The target was a DinB family protein from Bacillales.

Target sequence: MVQKRKEQIILHFEKTISWVEKLNHVTEDEWRTPIAYNKWTLAEIVGHFKFWDEFVLFQRLPYFFENKPLPKAPDVNLMNHQSSILSKKNSKEATIFKFIECRRNLIKAINNLSNDLWNSEFFIGDSSYILASYFESQVEHDLHHFNQIHQKLPRLSLQ

Starting binder: LLKEFAKKVTDEIFQNLNKGNEFFDEDNEEEYKEDRFYYRLLRVKEDYEPDLSEEEFEFIFDELFEIYIENDDKLTEEEFYDAFLKLQ

Predicted complex (target, then binder):
């Protein structure tokens, strides 16, 4: 059961690499047009994932096994503002490359977690989490954004 | 069958979904909440009712999400479970 959840989480993150690679084929106009009025562009959506992956890699995973308080959650408004600025400067190809690089590092780190930690409870502030459920929340965050992209560009499958 | 599924869905909602979520961006909060509910429900369906048709699952999702958003933080776990059982 724990092994199945871990395997499904890893499979999802691997599939996201394939999904985002397909975006190399969207036009520059599609890449830079907001998905809806007052919403992000594809560039901003794809570009912000690396900031979450780096946060998990460097500010969560190393601290789950330490007997120390976990670092504060990100200032999401500031993080998203900074990621939006960067996505506007970077080419489509550079943004996609950075997503893939960060996601591969995340997959490697998750694979190296011992299986007995996956049902372990930990706290972020007063909130309790099971490690598997924590990553399942990240999976849901990915899927939400991929659904946004699919709704704007129906030819882009979430398969 | 349905009683076990209803119990597992209720547990997922009240033990995981209602607790905070770290992965929040300034996206549309209502769309994100609906999507999270959908994917959590789908995960439970795949584990406990894999043979449920897509049409039946979508009906259950629509009804449960309406119950969830209309009664947000005021609904107890038992009340949600009982409401789910009434969907048949």
């Amino acid at each position: 059961m724990v092994q199945k959840r871990k395997e499904q989480i890893i499979l999802h993150f691997e599939k996201t690499i394939s999904w985002v690679e397909k975006l190399n084929h969207v036009t520059e106009d599609e890449w830079r047009t907001p998905i809806a009025y007052n919403k992000w562009t594809l560039a901003e959506i794809v570009g912000h994932f690396k900031f979450w992956d780096e946060f998990v890699l460097f500010q969560r995973l190393p601290y789950f096994f330490e007997n120390k308080p976990l670092p504060k959650a990100p200032d999401v408004n500031l993080m998203n503002h900074q990621s939006s600025i960067l996505s506007k400067k970077n080419s489509k190809e550079a943004t996609i490359f950075k997503f893939i690089e960060c996601r591969r590092n995340l997959i490697k780190a998750i694979n190296n977690l011992s299986n007995d930690l996956w049902n372990s409870e930990f706290f972020i502030g007063d909130s309790s989490y099971i490690l598997a459920s924590y990553f399942e929340s990240q999976v849901e965050h990915d899927l939400h954004h991929f659904n946004q992209i699919h709704q704007k560009l129906p030819r882009l499958s979430l398969q | 069958l349905l009683k076990e599924f209803a119990k597992k869905v209720t547990d997922e909602i009240f033990q995981n979904l209602n607790k905070g979520n770290e992965f929040f961006d300034e996206d549309n909060e209502e769309e994100y909440k609906e999507d999270r509910f959908y994917y959590r429900l789908l995960r439970v369906k795949e584990d406990y009712e894999p043979d449920l048709s897509e049409e039946e699952f979508e009906f259950i999702f629509d009804e449960l999400f309406e119950i969830y958003i209309e009664n947000d933080d005021k609904l107890t776990e038992e009340e949600f479970y009982d409401a789910f059982l009434k969907l048949q």

None of these binders was made or assayed; all structures and effects on binding are predictions.

The D47E variant's predicted affinity for the target was roughly maintained. Asp47, in the binder's second helix, had formed a salt bridge with target Lys4, whereas the longer glutamate rested against Met1. The exchange apparently mattered little, and the starting design remained the baseline.

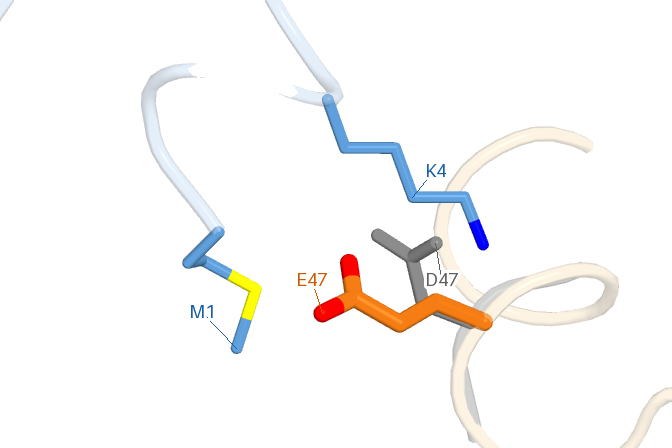
D47E with target Met1 and Lys4, showing the old side chain in gray, the new one in orange and the target's residues in blue. In every panel, a dashed line is a polar contact in that particular model; the discussion ignores those that don't recur across predictions.

Binding was computed for N28D+D35I+L42K, which helped. In helix 2, Asp35 had hydrogen-bonded to target His144, while isoleucine lay against Leu143, His144 and Asn147, a patch that plausibly suits a nonpolar side chain. In the binder's loop, Asn28 had only grazed target Lys39; aspartate formed a salt bridge with it and hydrogen bonds to His144 and Gln148. Position 42 made no lasting contact either way. The credit could not be divided, and all three replacements entered the baseline.

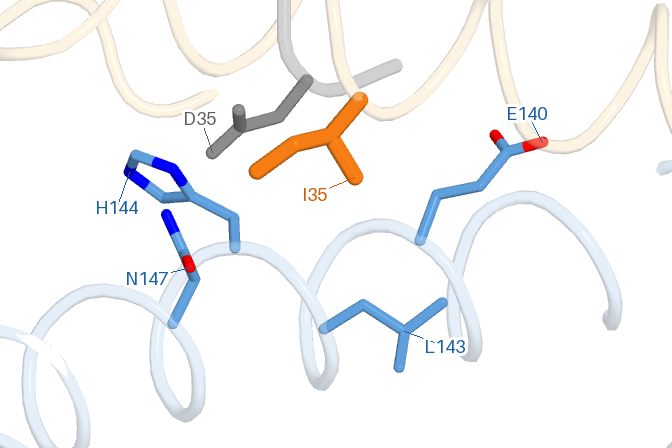
D35I with target Glu140, Leu143, His144 and Asn147.

For D47E+E77K, the predicted change in binding was a large decrease. Glu47 again traded target Lys4, by now only lightly touched, for Met1. Position 77, in helix 4, stayed clear of the target, though binder Arg40 lost its hydrogen bonds to target Ser133. Since D47E had been neutral on the earlier baseline, suspicion fell on E77K, but its contacts offered no explanation.

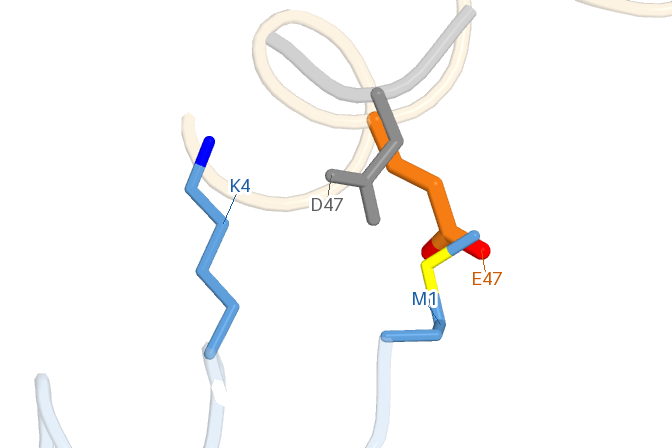
D47E with target Met1 and Lys4.

E22Y was modeled next and appeared to impair binding severely. The loop residue Glu22 had formed a salt bridge with target Arg60, hydrogen-bonded to Tyr134 and packed against Phe55, Ile124 and Tyr134. Tyrosine lay along Tyr129, Tyr134 and Ser137 instead, and neighboring binder Phe23 lost touch with target Trp52 and His141. The bulky, neutral ring probably both forfeited the charge pair and unsettled the loop.

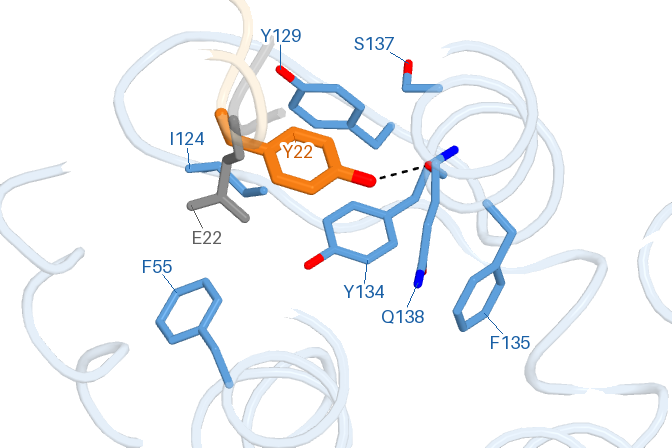
E22Y with target residues including Phe55, Ile124, Tyr129, Tyr134 and Ser137.

The R36Q variant was predicted to bind less strongly than the baseline. From helix 2, Arg36 had made a salt bridge with target Glu140 and a hydrogen bond to Ser137. Glutamine still packed against Glu140 and hydrogen-bonded to it, but the charge pair and the Ser137 bond were gone, suggesting that arginine's charge and reach both counted.

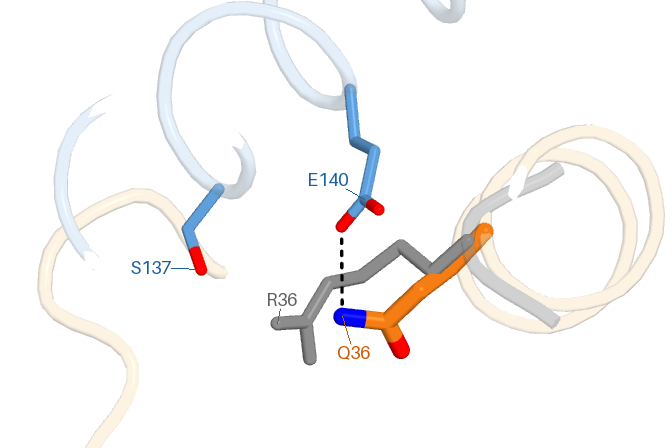
R36Q with target Ser137 and Glu140.

With R40K, predicted affinity decreased. Arg40, a helical turn beyond Arg36, had bridged target Glu136 and Glu140 while hydrogen-bonding to Ser133 and Ser137. Lysine kept only the Glu140 salt bridge, and binder Arg36 also lost its bond to Ser137. Positive charge alone was evidently insufficient, probably because arginine's broad guanidinium group can serve several partners at once.

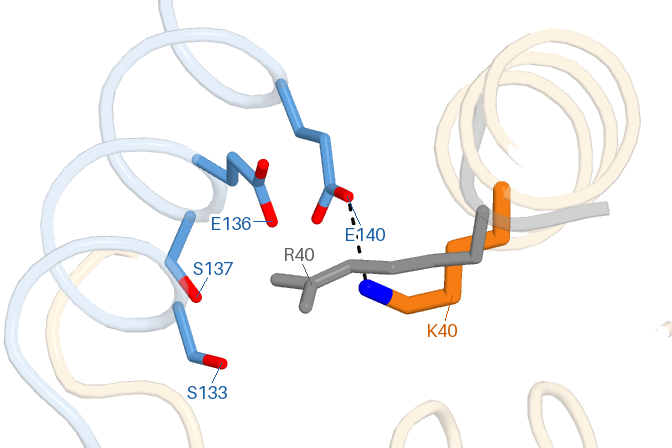
R40K with target Ser133, Glu136, Ser137 and Glu140.

Binding was modeled for F23L+R40E, which hurt it badly. The loop's Phe23 had nestled among target Trp52, Val56, Tyr134, Ser137, Gln138 and His141; the smaller leucine reached only Trp52, Gln138 and His141. Glu40 placed a negative charge beside target Glu136 and Glu140, turning attraction into likely repulsion. Either replacement could have been costly, and their shares were unresolved.

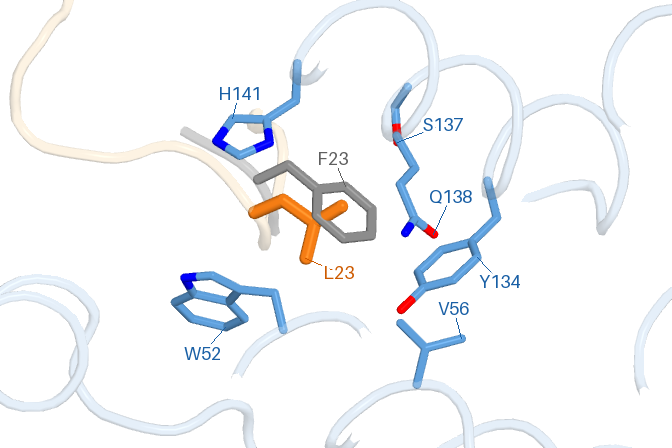
F23L with target Trp52, Val56, Tyr134, Ser137, Gln138 and His141.

The computed effect of E12D+E77K+L85I was a steep drop in binding. Shortening Glu12 in helix 1 withdrew a negative charge from near target Glu136, and positions 77 and 85 in helix 4 had no stable contact with the target. These local changes did not explain the result, although binder Arg36 and Arg40 lost hydrogen bonds to target Ser137 and the Ser133 backbone, respectively. E77K had now appeared in two poor variants, though never alone.

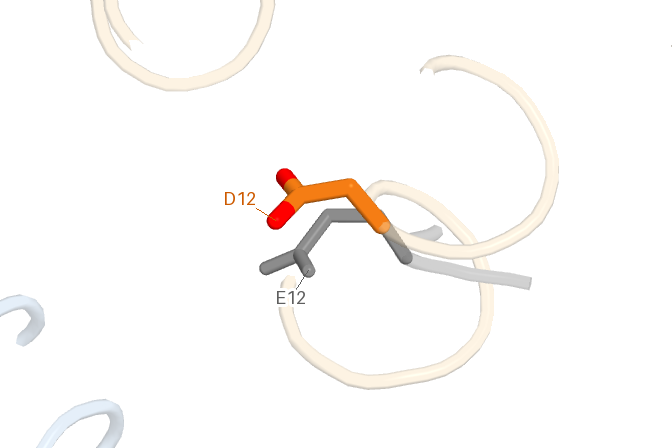
E12D, with no target residue near enough to be drawn.

In the model, E22K appeared to weaken binding greatly. Lysine held none of Glu22's contacts with target Phe55, Arg60, Ile124 and Tyr134, and the binder shifted on the target. A positive side chain was presumably unwelcome beside Arg60, and the movement suggested that Glu22 helped to position the binder as a whole.

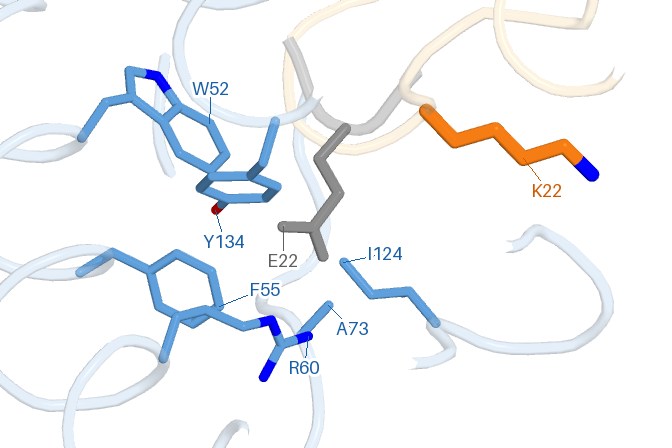
E22K with target residues including Phe55, Arg60, Ile124 and Tyr134.

It seemed from the prediction that K19R+E22D+R40K bound less strongly than the baseline. Arg19, in helix 1, hydrogen-bonded to target Ser128 as lysine had. Asp22 kept the Arg60 salt bridge and Tyr134 hydrogen bond, but packed against Trp52 in place of Phe55 and Ile124. Lys40 again retained only Glu140 as a partner. R40K had caused a decline by itself, so the other replacements were not necessarily harmful.

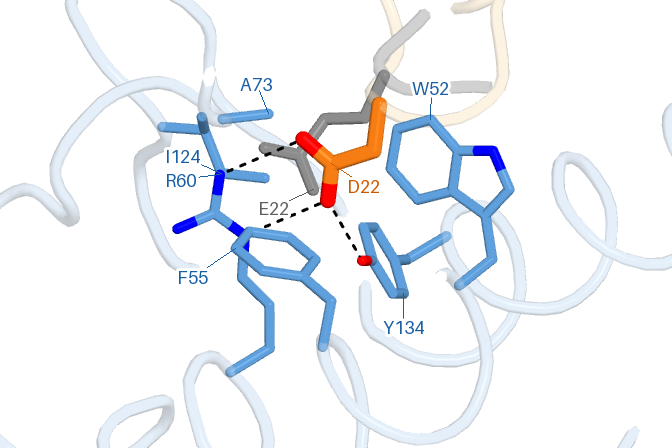
E22D with target residues including Trp52, Phe55, Arg60, Ile124 and Tyr134.

The N16Q+Y32M+R43F variant's computed affinity fell sharply. Asn16 in helix 1 had rested on target Ser133, which glutamine merely brushed. In helix 2, Tyr32 had covered target Glu140, His141 and His144, while methionine touched only His144. Phe43 still lay against Glu136 but could not reproduce arginine's salt bridge with it. Each position gave something up, so none could be singled out.

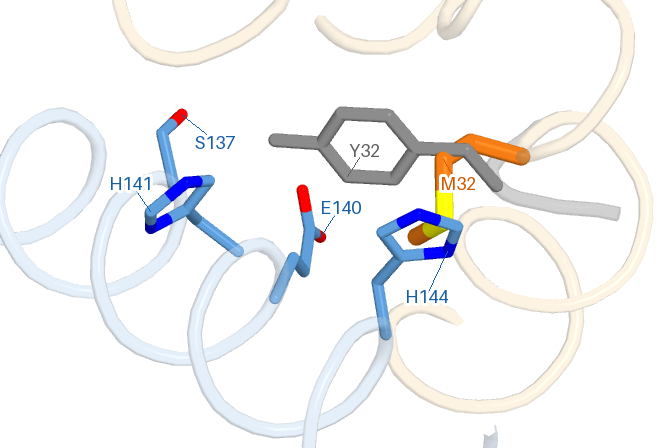
Y32M with target Ser137, Glu140, His141 and His144.

Binding was computed for F23M, which reduced it. Like leucine, methionine kept target Trp52, Gln138 and His141 but missed Val56, Tyr134 and Ser137, and binder Glu22 came away from target Phe55. This single replacement suggested that hydrophobicity was not enough, and that the site needed the breadth of an aromatic ring.

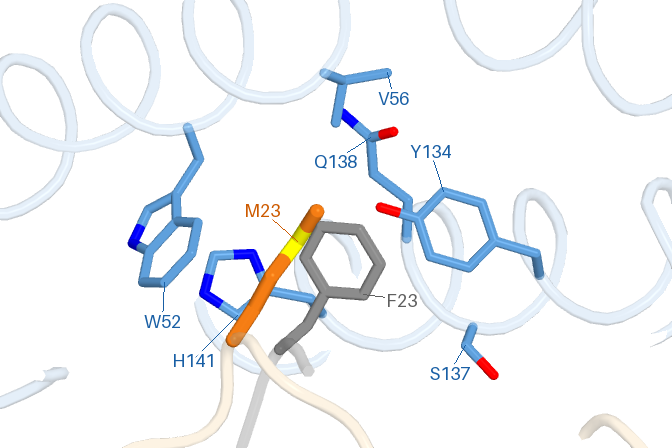
F23M with target Trp52, Val56, Tyr134, Ser137, Gln138 and His141.

For F24N, the predicted change in binding was an increase. Phe24, in the same loop, had only skimmed target Val76, and asparagine made similarly faint contact with Trp52 and Val76. Next door, binder Asp25 gained a hydrogen bond to target His48, while binder Arg43 switched its salt bridge from Glu136 to Glu140. The benefit was probably indirect, perhaps from a polar residue letting the loop settle better. F24N joined the baseline.

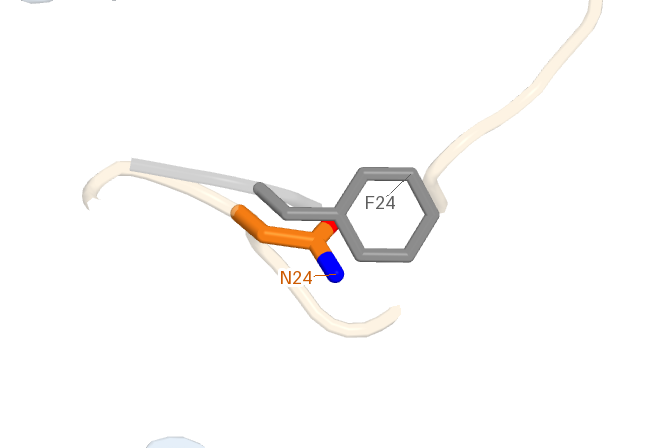
F24N, with no target residue close enough to appear.

E31Q+Y68W was modeled and appeared to enhance binding. At position 31 in helix 2, marginal contact with target His144 and Gln151 became marginal contact with Asn147 and Gln151. Position 68, in helix 3, did not engage the target. Elsewhere, binder Glu26 gained a salt bridge with target Lys39 and a hydrogen bond to His144, and binder Ile35 picked up packing against Leu143. Neither replacement's own contacts accounted for the gain, and both were carried into the baseline.

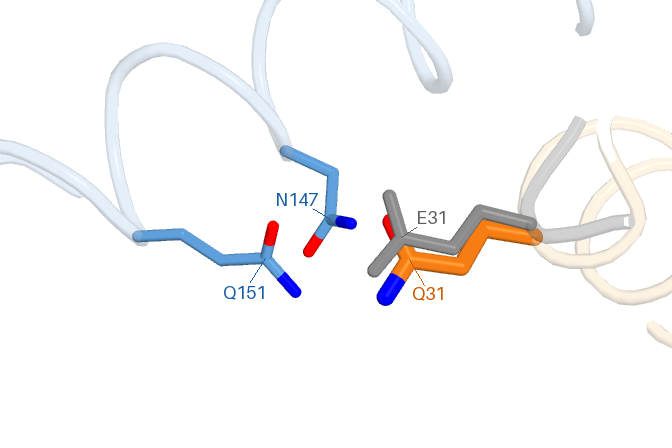
E31Q with target Asn147 and Gln151.

The N21R+E22I+Y32L variant was expected to bind far less strongly than the baseline. Arg21 lost asparagine's faint contacts with target Tyr129 and Ser137. Ile22 lay against Tyr129, Tyr134 and Ser137, much as tyrosine had, without the Arg60 salt bridge. Leu32 kept target His144 but lost His141. The result fitted the earlier losses on removing the acid at position 22, though this round did not isolate that cause.

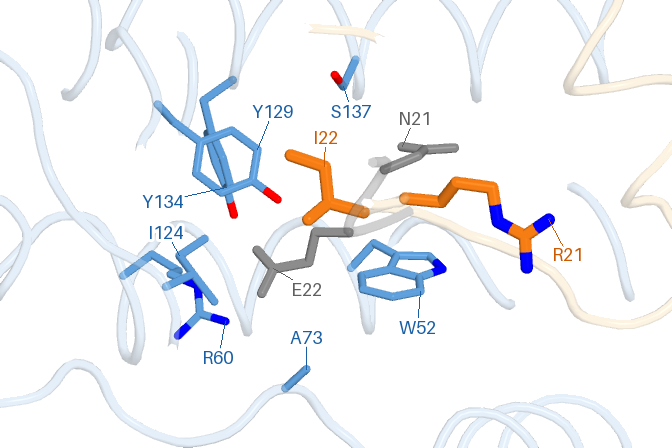
E22I and N21R with target residues including Arg60, Tyr129, Tyr134 and Ser137.

With E26N, predicted affinity was about the same. The loop's Glu26 had paired with target Lys39 and hydrogen-bonded to His144 and Gln148, whereas asparagine bonded to Asn77. Binder Asp27 took up a hydrogen bond to His144, so neighboring residues may have compensated. The baseline kept Glu26.

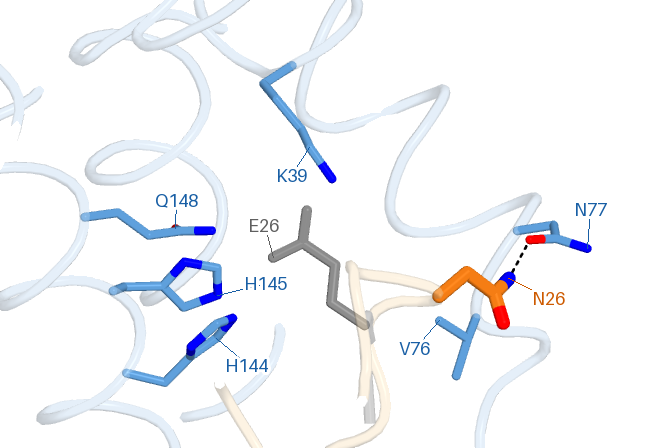
E26N with target residues including Lys39, Asn77, His144 and Gln148.

Binding was modeled for I35M+E63K, which weakened it. Methionine preserved Ile35's packing against target Leu143 and Asn147 but lost His144, while position 63 in helix 3 remained out of contact. Branched isoleucine may have fitted the patch better, although an indirect effect of the charge reversal could not be excluded.

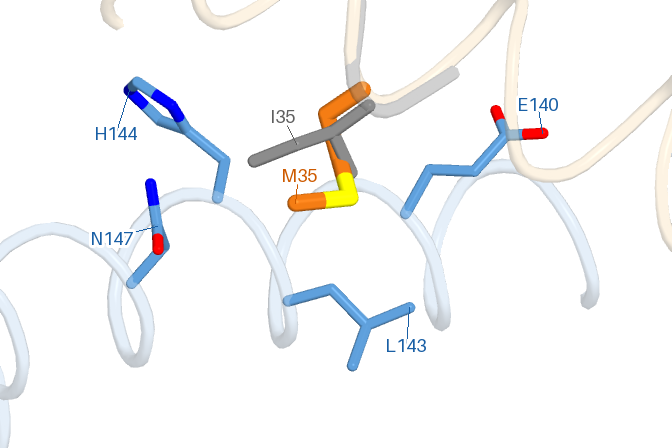
I35M with target Glu140, Leu143, His144 and Asn147.

The best design overall was the baseline reached with E31Q+Y68W, carrying F24N+N28D+E31Q+D35I+L42K+Y68W relative to the start. It was predicted to bind far better than the starting binder, with a confidently modeled interface.

Final binder: LLKEFAKKVTDEIFQNLNKGNEFNDEDDEEQYKEIRFYYRLKRVKEDYEPDLSEEEFEFIFDELFEIWIENDDKLTEEEFYDAFLKLQ

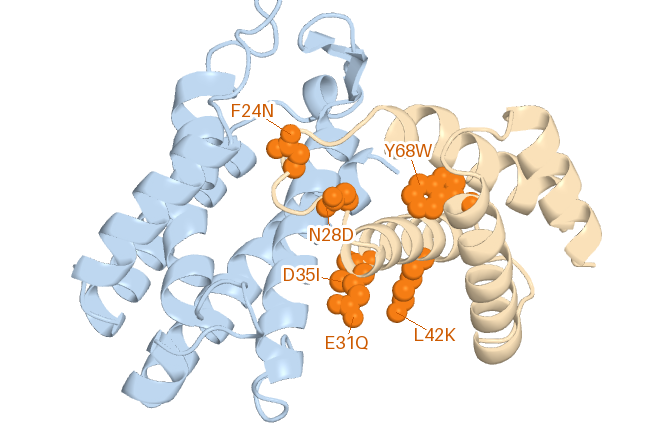
The final complex, with the target in pale blue, the binder in pale orange and side chains that differ from the start as orange spheres.

The predictions favored an interface carried by the binder's loop and second helix. In the loop, they favored an acid at position 22 to pair with target Arg60 and Tyr134, and phenylalanine at 23 to fill the site lined by Trp52, Val56, Tyr134 and His141. Asparagine was preferred to phenylalanine at 24. Binder Asp25 bonded to target His48, His141 and His145 but was never varied, while position 26 tolerated a neutral amide.

In helix 2, the predictions favored arginines at 36 and 40, facing the target's acidic and polar stretch of Ser133, Glu136, Ser137 and Glu140. On evidence from combined replacements only, they also favored tyrosine at 32 against His141 and His144, isoleucine at 35 against Leu143, His144 and Asn147, and arginine at 43 near Glu136. They disfavored neutral or positive residues at 22, nonaromatic substitutes at 23, and giving up either Arg36 or Arg40, even for lysine at 40. Variants that turned the distant Glu63 or Glu77 into lysine also fared poorly, so positions away from the target could not be assumed free to change.